Mutating a Helical Minibinder Against a Ribonuclease P Protein

A proline within a helix, bordered by leucines and lysines, distinguishes this site on the ribonuclease P protein component from Bacteroidota. The binder is a 68-residue helical miniprotein. All structures and effects on binding described here are computed, and none has been measured.

Target sequence: MRETLPKSEILRSKNTIDLLFKSGTALEEKPIKLLYLLFENTTGIEVGFTVPKKCFKKAHQRNLLRRRMKESFRKNKKHILPHLLSKNIQLKIFFIYTSSQTTDYKTIEHKIIVLLQRLIKVV

Starting binder: HETQRERDARAFERVARYVERMVRADGDLDETYIEQIMAAVREQFGGRVPERSYRRLRRRLEEIKAAQ

Folding the sequences together gives this model.
Amino acid sequence: MRETLPKSEILRSKNTIDLLFKSGTALEEKPIKLLYLLFENTTGIEVGFTVPKKCFKKAHQRNLLRRRMKESFRKNKKHILPHLLSKNIQLKIFFIYTSSQTTDYKTIEHKIIVLLQRLIKVV
Amino acid sequence: HETQRERDARAFERVARYVERMVRADGDLDETYIEQIMAAVREQFGGRVPERSYRRLRRRLEEIKAAQ
């Protein structure tokens, strides 16, 4: 069983990341915020995860939270693909941790599940 | 110049390749998920591609499942 996201799902374009932060639509379930852009007449998903340095100064803390968000998405993304196919849409999304307090895996996973359910309802 | 039928066939093949990449990367492909994928792809393309295109994709997904 795979423990990482495939390379094709990793959001890497600097221009796209900049556009997400400038113009993306936001959903929030504290301590996690989701930004997304929707494109029609194409299919795909790209996802990014960030934990701002202003929230955690130590890299290992940021990496731990980033990994928790990434694993939560990986485990709970299964129904997204059929929805994107049915609607003929592409999503580019970015998860942002917005608290200076650590949160355990179960809470992070719950919040990501809720964010994904809300995303599916609005796209 | 490319016909609409040829454009639809190319679009279908692009989607099929994307689906195969995603399910290979994710693992845990099961019959229920294959049915969901096929229903969604049929909703997108309908009669714009021949039935053999859907059968080929379904067969490839079953092969990916078996190789897990």

Each round mutates the parent, the best design so far, and is compared with it. Mutated residues belong to the binder, and the partners they touch belong to the target.

1. The first round applies M22P/R24H/A40K. Met22 packs on target Glu9, Arg24 grazes Arg2, and Ala40 rests against Pro82, Leu85 and Ser86. Predicted affinity decreases, and the variant has no reliable placement. Proline may disturb the first helix, or lysine may crowd the interface, but their effects cannot be separated.

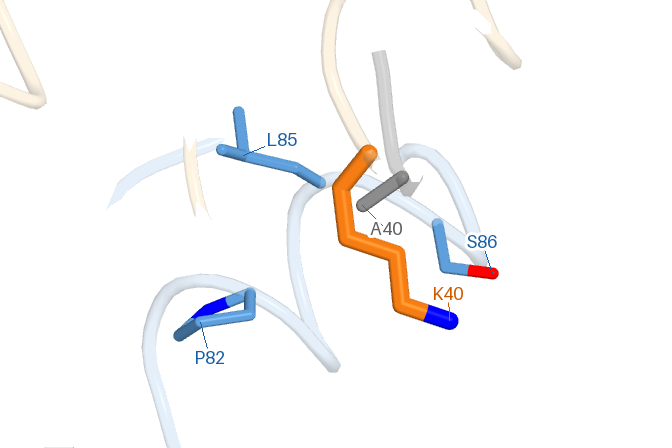
A40K beside target Pro82, Leu85 and Ser86, with the old side chain gray, the new one orange and target residues blue. These views use one predicted model apiece and draw its polar contacts as dashes; the text follows the consensus of the predictions, so the two can differ.

2. Y18H replaces a first-helix tyrosine that packs on target Thr43, Gly44 and Leu81 and hydrogen-bonds to the Ile45 backbone. The result is a predicted loss, with the binding mode uncertain. Histidine is probably too short to reach that backbone while covering the same surface.

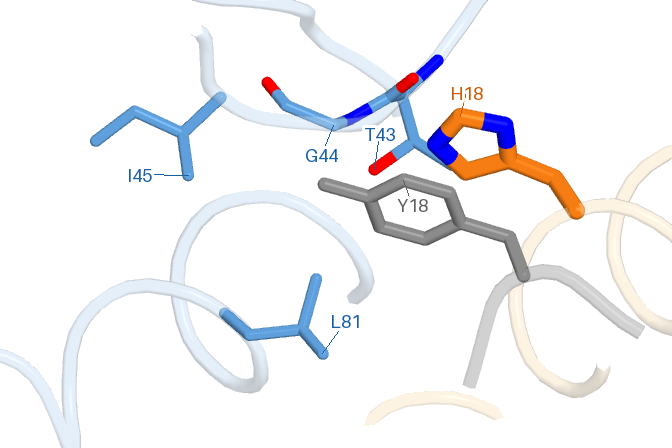
Y18H with target Thr43, Gly44, Ile45 and Leu81.

3. Y18T/Y33M changes that tyrosine along with Tyr33 in the second helix, which lies on target Lys78 and Pro82 and bonds to the Lys78 backbone. Predicted affinity falls, and no dependable complex emerges. Either missing ring could be responsible.

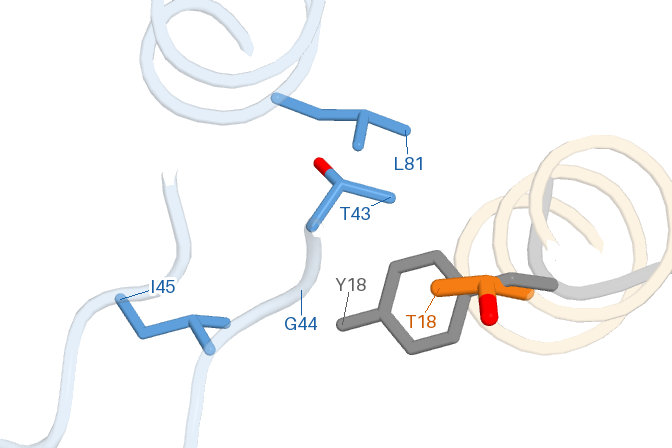
Y18T with target Thr43, Gly44, Ile45 and Leu81.

4. V41N alters a second-helix valine packed against target Leu85. A predicted loss follows, leaving the binder's position unresolved. A polar amide is likely a poor partner for leucine, which offers no side-chain hydrogen bond to repay the shedding of water.

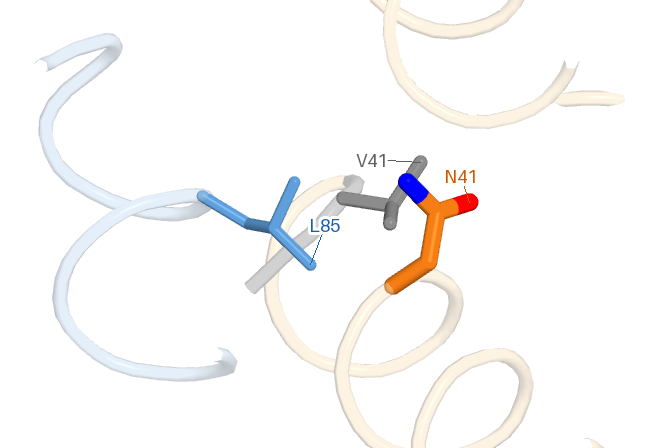
V41N beside target Leu85.

5. A40N acts alone on the alanine facing target Pro82, Leu85 and Ser86. Predicted affinity decreases, again without a trustworthy pose. The two helices seem to approach too closely here for a larger, polar group.

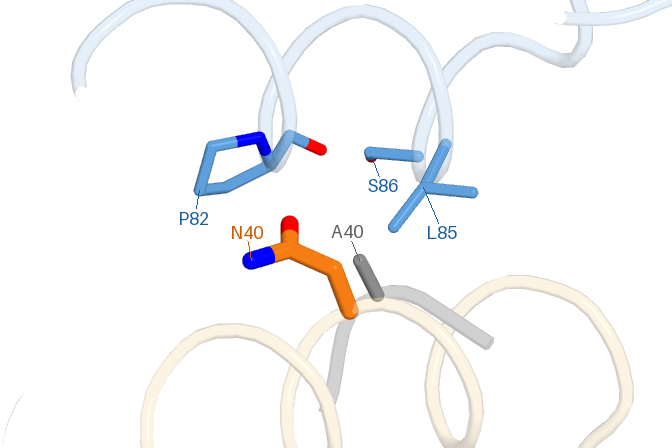
A40N against target Pro82, Leu85 and Ser86.

6. M22S/T32E/A40G changes the methionine on target Glu9, a threonine with no lasting contact, and the same alanine. The predicted gain is large, and this variant becomes the parent. Ser22 lightly touches Glu9 and Leu81, Glu32 remains free, and Gly40 only brushes the alanine's former partners. Binder Gln44 exchanges its hydrogen bond to Asn88 for one to the Leu85 backbone, while binder Glu43 now packs on Ser86 instead of bonding to it. Smaller side chains may let the binder settle better, although no single mutation can be credited.

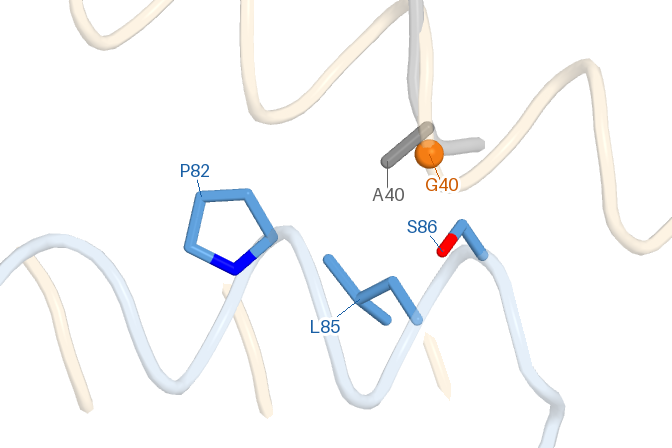
A40G against target Pro82, Leu85 and Ser86.

7. In V19A/A25I/D26N, the original valine packs on target Leu85 and the loop alanine on Pro6, while Asp26 forms a salt bridge with Lys77 near the like-charged Glu9. Predicted affinity drops sharply, and the placement becomes uncertain. Reduced leucine packing, added loop bulk and the missing charge are all plausible causes.

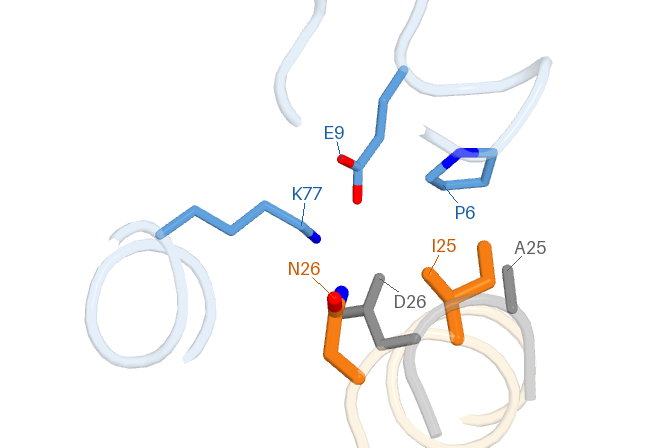
D26N and A25I near target Pro6, Glu9 and Lys77, with the variant laid onto the parent's pose.

8. D8N neutralizes a first-helix aspartate that has no steady partner on the target. Predicted affinity increases, and the mutation is kept. Asn8 makes no steady contact either, but binder Tyr18 now packs on and bonds to Glu9, releasing Thr43 and Leu81. Binder Ser22 gains a hydrogen bond to Lys77, and binder Asp30 loses its salt bridge with Lys78. The effect appears indirect, and the contacts do not reveal how it arises.

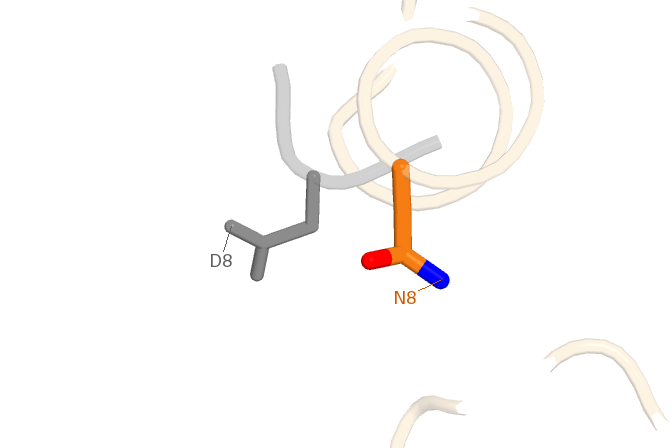
D8N, with no target residue close enough to be drawn.

9. Q36E puts a charge on the second-helix glutamine that packs on target Pro82. There is a large predicted loss, with no convincing bound arrangement. Since the shape hardly changes, the likely cost is holding a carboxylate against a nonpolar ring.

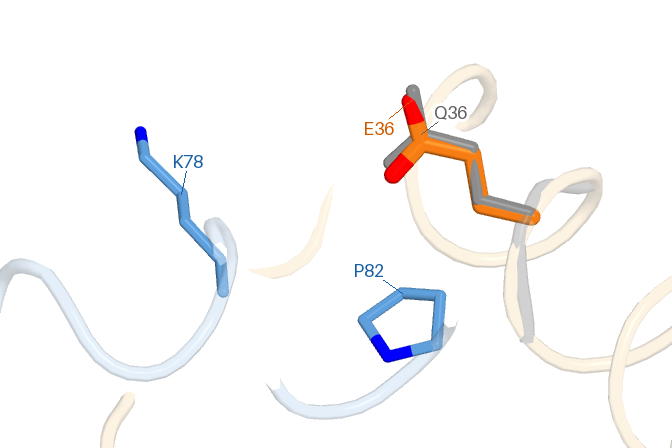
Q36E near target Lys78 and Pro82, with the variant laid onto the parent's pose.

10. A25F/Q44N enlarges the loop alanine on target Pro6 and shortens a glutamine that bonds to Thr43 and the Leu85 backbone while packing on Asn88. The pair brings a predicted gain and is carried forward. Phe25 packs on Met1, and Asn44 keeps the Leu85 and Asn88 contacts without the bond to Thr43. The new nonpolar contact may help, as may the less flexible amide.

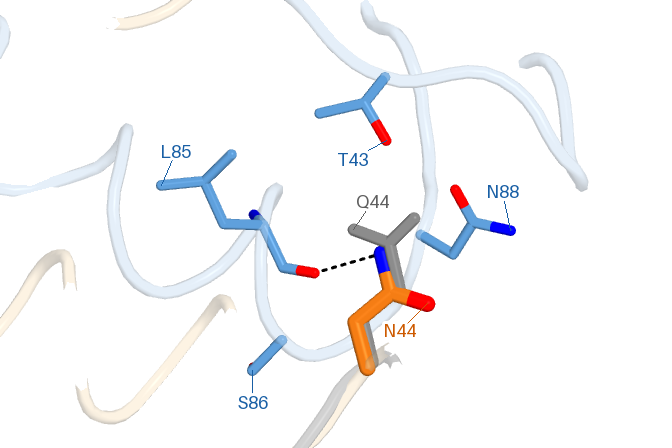
Q44N among target Thr43, Leu85, Ser86 and Asn88.

11. Y18L/R21V/I37W replaces the tyrosine spanning target Glu9, Gly44 and Ile45, an arginine skimming Pro6 and Ser8, and an isoleucine on Leu85. Predicted affinity decreases steeply, and no pose is well supported. Leucine cannot make the tyrosine's hydrogen bonds, and tryptophan may be too bulky, though neither is tested alone.

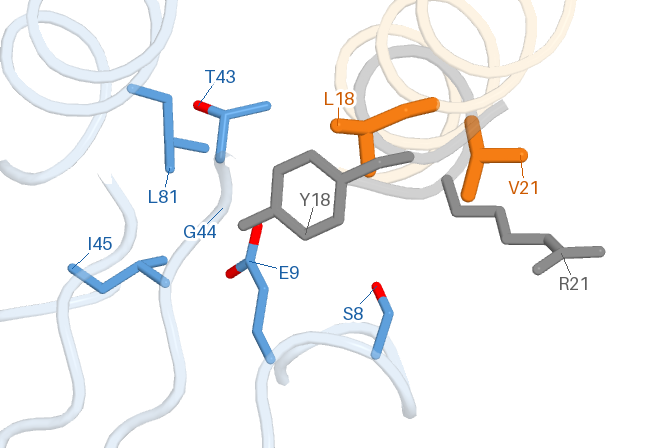
Y18L and R21V near target Ser8, Glu9, Gly44 and Ile45.

12. Y18V/F25S/Q36V changes the same tyrosine, the phenylalanine on target Met1 and the glutamine on Pro82. The predicted loss is large, and the binder adopts a different pose. Val18 grazes target Ser23, Thr25 and Leu37, Val36 packs on target Asp18, and Ser25 has no regular partner. Trimming these side chains together apparently leaves too little to hold the original arrangement.

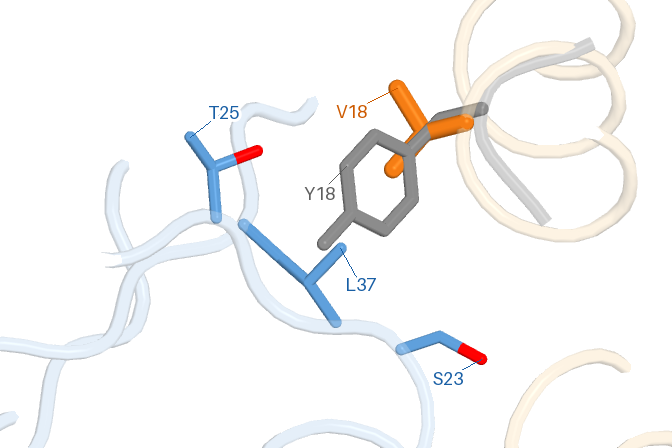
Y18V near target Ser23, Thr25 and Leu37, with the old binder laid onto the new pose.

13. F25E/G40A replaces the ring on target Met1 and restores alanine where glycine brushes Pro82, Leu85 and Ser86. Predicted affinity decreases. Yet Glu25 packs on Pro6 and bonds to Ser8 and the Lys7 backbone, and Ala40 packs on the glycine's neighbors. Meanwhile, binder Val41 leaves Leu85 and binder Ser22 loses its backbone bond to Lys77. The new contacts seem not to repay those surrendered.

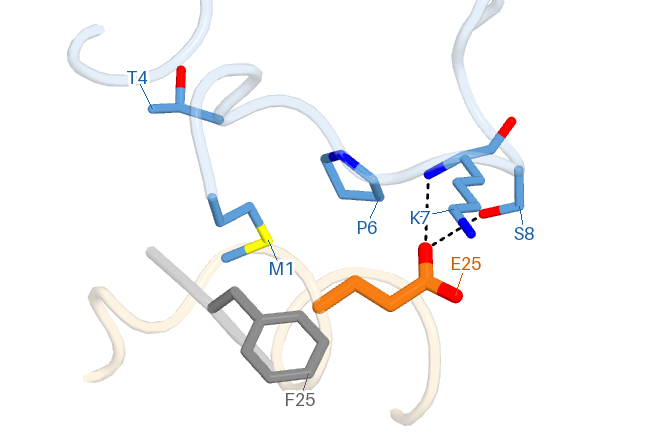
F25E near target Met1, Pro6, Lys7 and Ser8.

14. Y33L substitutes an aliphatic side chain for the tyrosine on target Lys78 and Pro82. A large predicted loss results, although Leu33 keeps both partners. Binder Tyr18 shifts from Glu9 to Leu81, Phe25 gains target Thr4 and Leu5, and the Ser22 backbone lets go of Lys77. Tyr33 may therefore help position the rest of the binder.

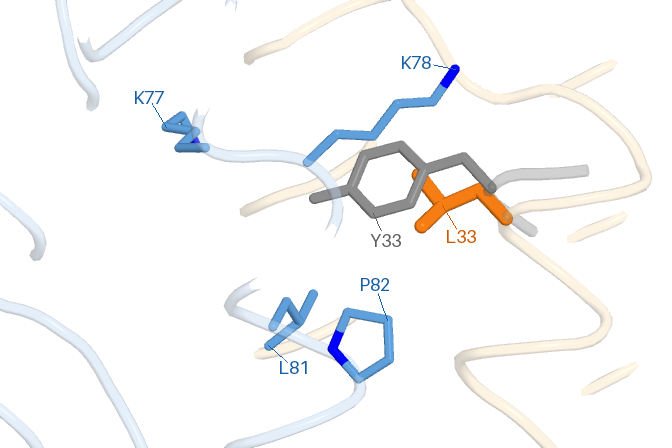
Y33L beside target Lys77, Lys78, Leu81 and Pro82.

15. R21L/G40S/E43K alters the arginine near target Pro6 and Ser8, the glycine facing Pro82, Leu85 and Ser86, and the glutamate on Ser86. Predicted affinity falls far below the parent's, with no credible docking. Serine may crowd the close approach, or lysine may be repelled by this basic surface.

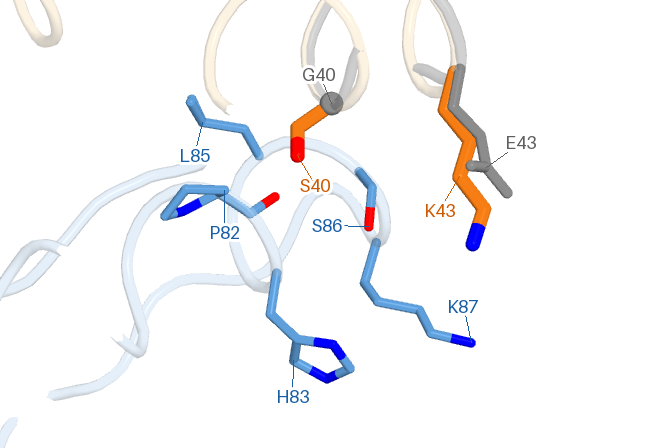
G40S and E43K near target Pro82, Leu85, Ser86 and Lys87, with the variant laid onto the parent's pose.

16. S22H enlarges the first-helix serine that now hydrogen-bonds to target Glu9 and Lys77. The outcome is a large predicted loss. His22 keeps a bond to Glu9 and packs on Leu81, but no longer engages Lys77. Binder Ile37 also leaves Leu85, and the Asp26 backbone releases Arg74. The ring probably displaces the binder where a small hydroxyl fits between opposite charges.

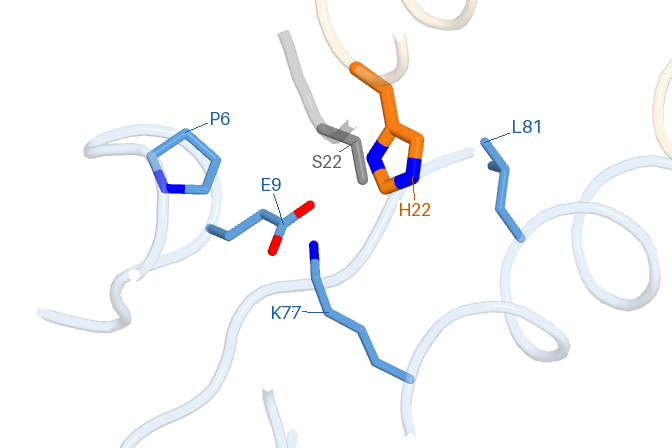
S22H among target Pro6, Glu9, Lys77 and Leu81.

17. D26R/E43K reverses two charges. Asp26 pairs with target Lys77 and bonds through its backbone to Arg74, while Glu43 packs on Ser86. Predicted affinity decreases greatly, and the complex is poorly defined. Repulsion from the target's lysines and arginines is a likely cause, though neither reversal is isolated.

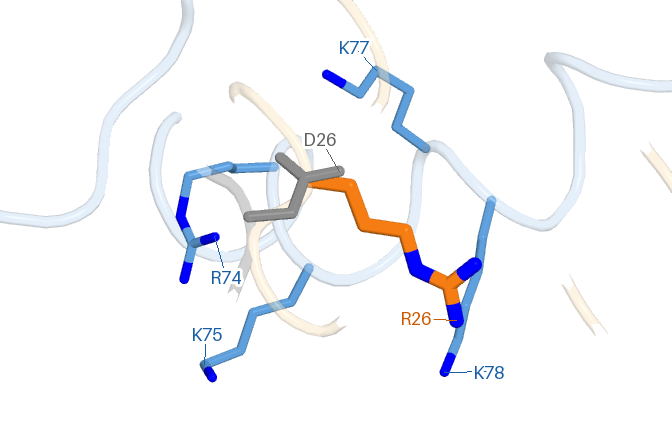
D26R near target Arg74, Lys75, Lys77 and Lys78, with the variant laid onto the parent's pose.

18. Y33F removes only the hydroxyl from the tyrosine on target Lys78 and Pro82. The predicted loss is large. Phe33 retains that packing, but binder Tyr18 again moves from Glu9 to Leu81, and Ser22 also loses its bond to Glu9. Together with the leucine variant, this suggests that the hydroxyl matters. The contacts do not explain why, since it has no steady hydrogen bond to the target in the parent.

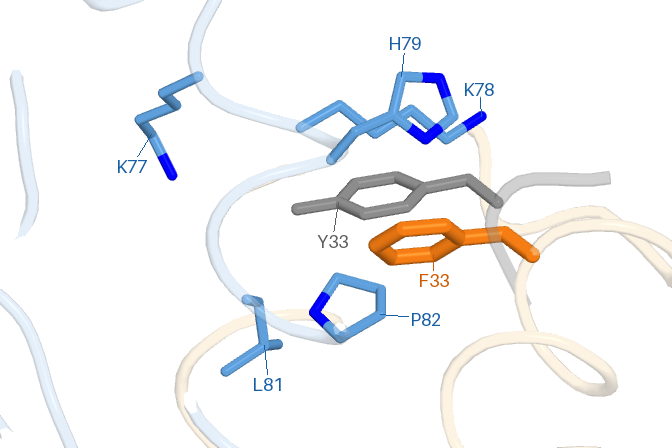
Y33F beside target Lys77, Lys78, Leu81 and Pro82.

19. Y18R/G40T replaces the tyrosine bonded to target Glu9 and the Ile45 backbone, together with the glycine facing Pro82, Leu85 and Ser86. Predicted affinity declines sharply, and no reliable pose is found. Arginine may fail to reproduce the ring's fit, and branched threonine may obstruct the target helix.

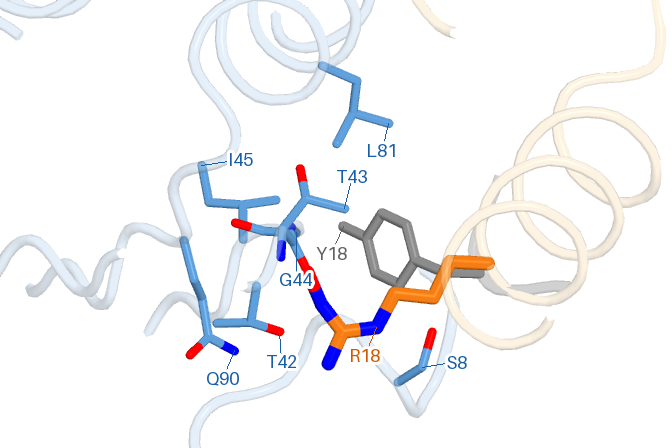
Y18R near target Ser8, Thr43, Gly44, Ile45 and Leu81.

The best design comes from round 10 and carries D8N/M22S/A25F/T32E/A40G/Q44N. It has a confidently modelled interface and a large predicted gain over the start.

Final binder: HETQRERNARAFERVARYVERSVRFDGDLDEEYIEQIMAGVRENFGGRVPERSYRRLRRRLEEIKAAQ

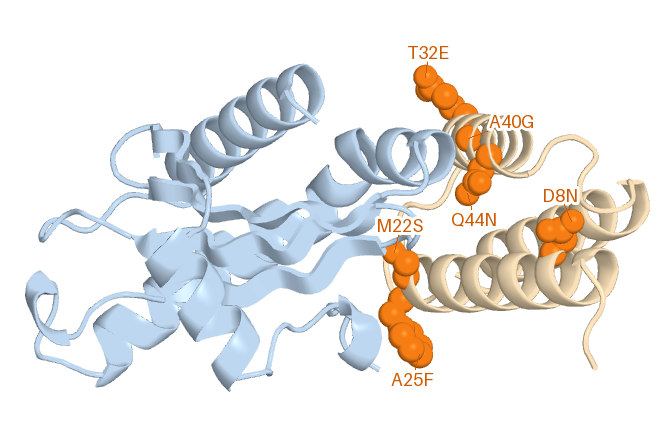
The whole final complex, with the target pale blue, the binder pale orange and side chains that differ from the start as orange spheres.

The predictions favor a binder that covers target Leu85 with modest nonpolar side chains, here Val19, Ile37 and Val41, and meets Pro82 with Tyr33 and a neutral Gln36. Beside that patch, they favor tyrosine at binder position 18 to link Glu9 with the Ile45 backbone, and a small serine at 22 between Glu9 and Lys77. An acidic Asp26 against Lys77, Phe25 on Met1, glycine at 40 and Asn44 at the Leu85 backbone complete the preferred interface, although their support comes from combined mutations. Away from the interface, asparagine is preferred to aspartate at binder position 8. The predictions argue against replacing either interface tyrosine, adding bulk at 22 or 40, placing a polar amide at 41 or a negative charge at 36 and, more tentatively, turning the acids at 26 and 43 into basic residues.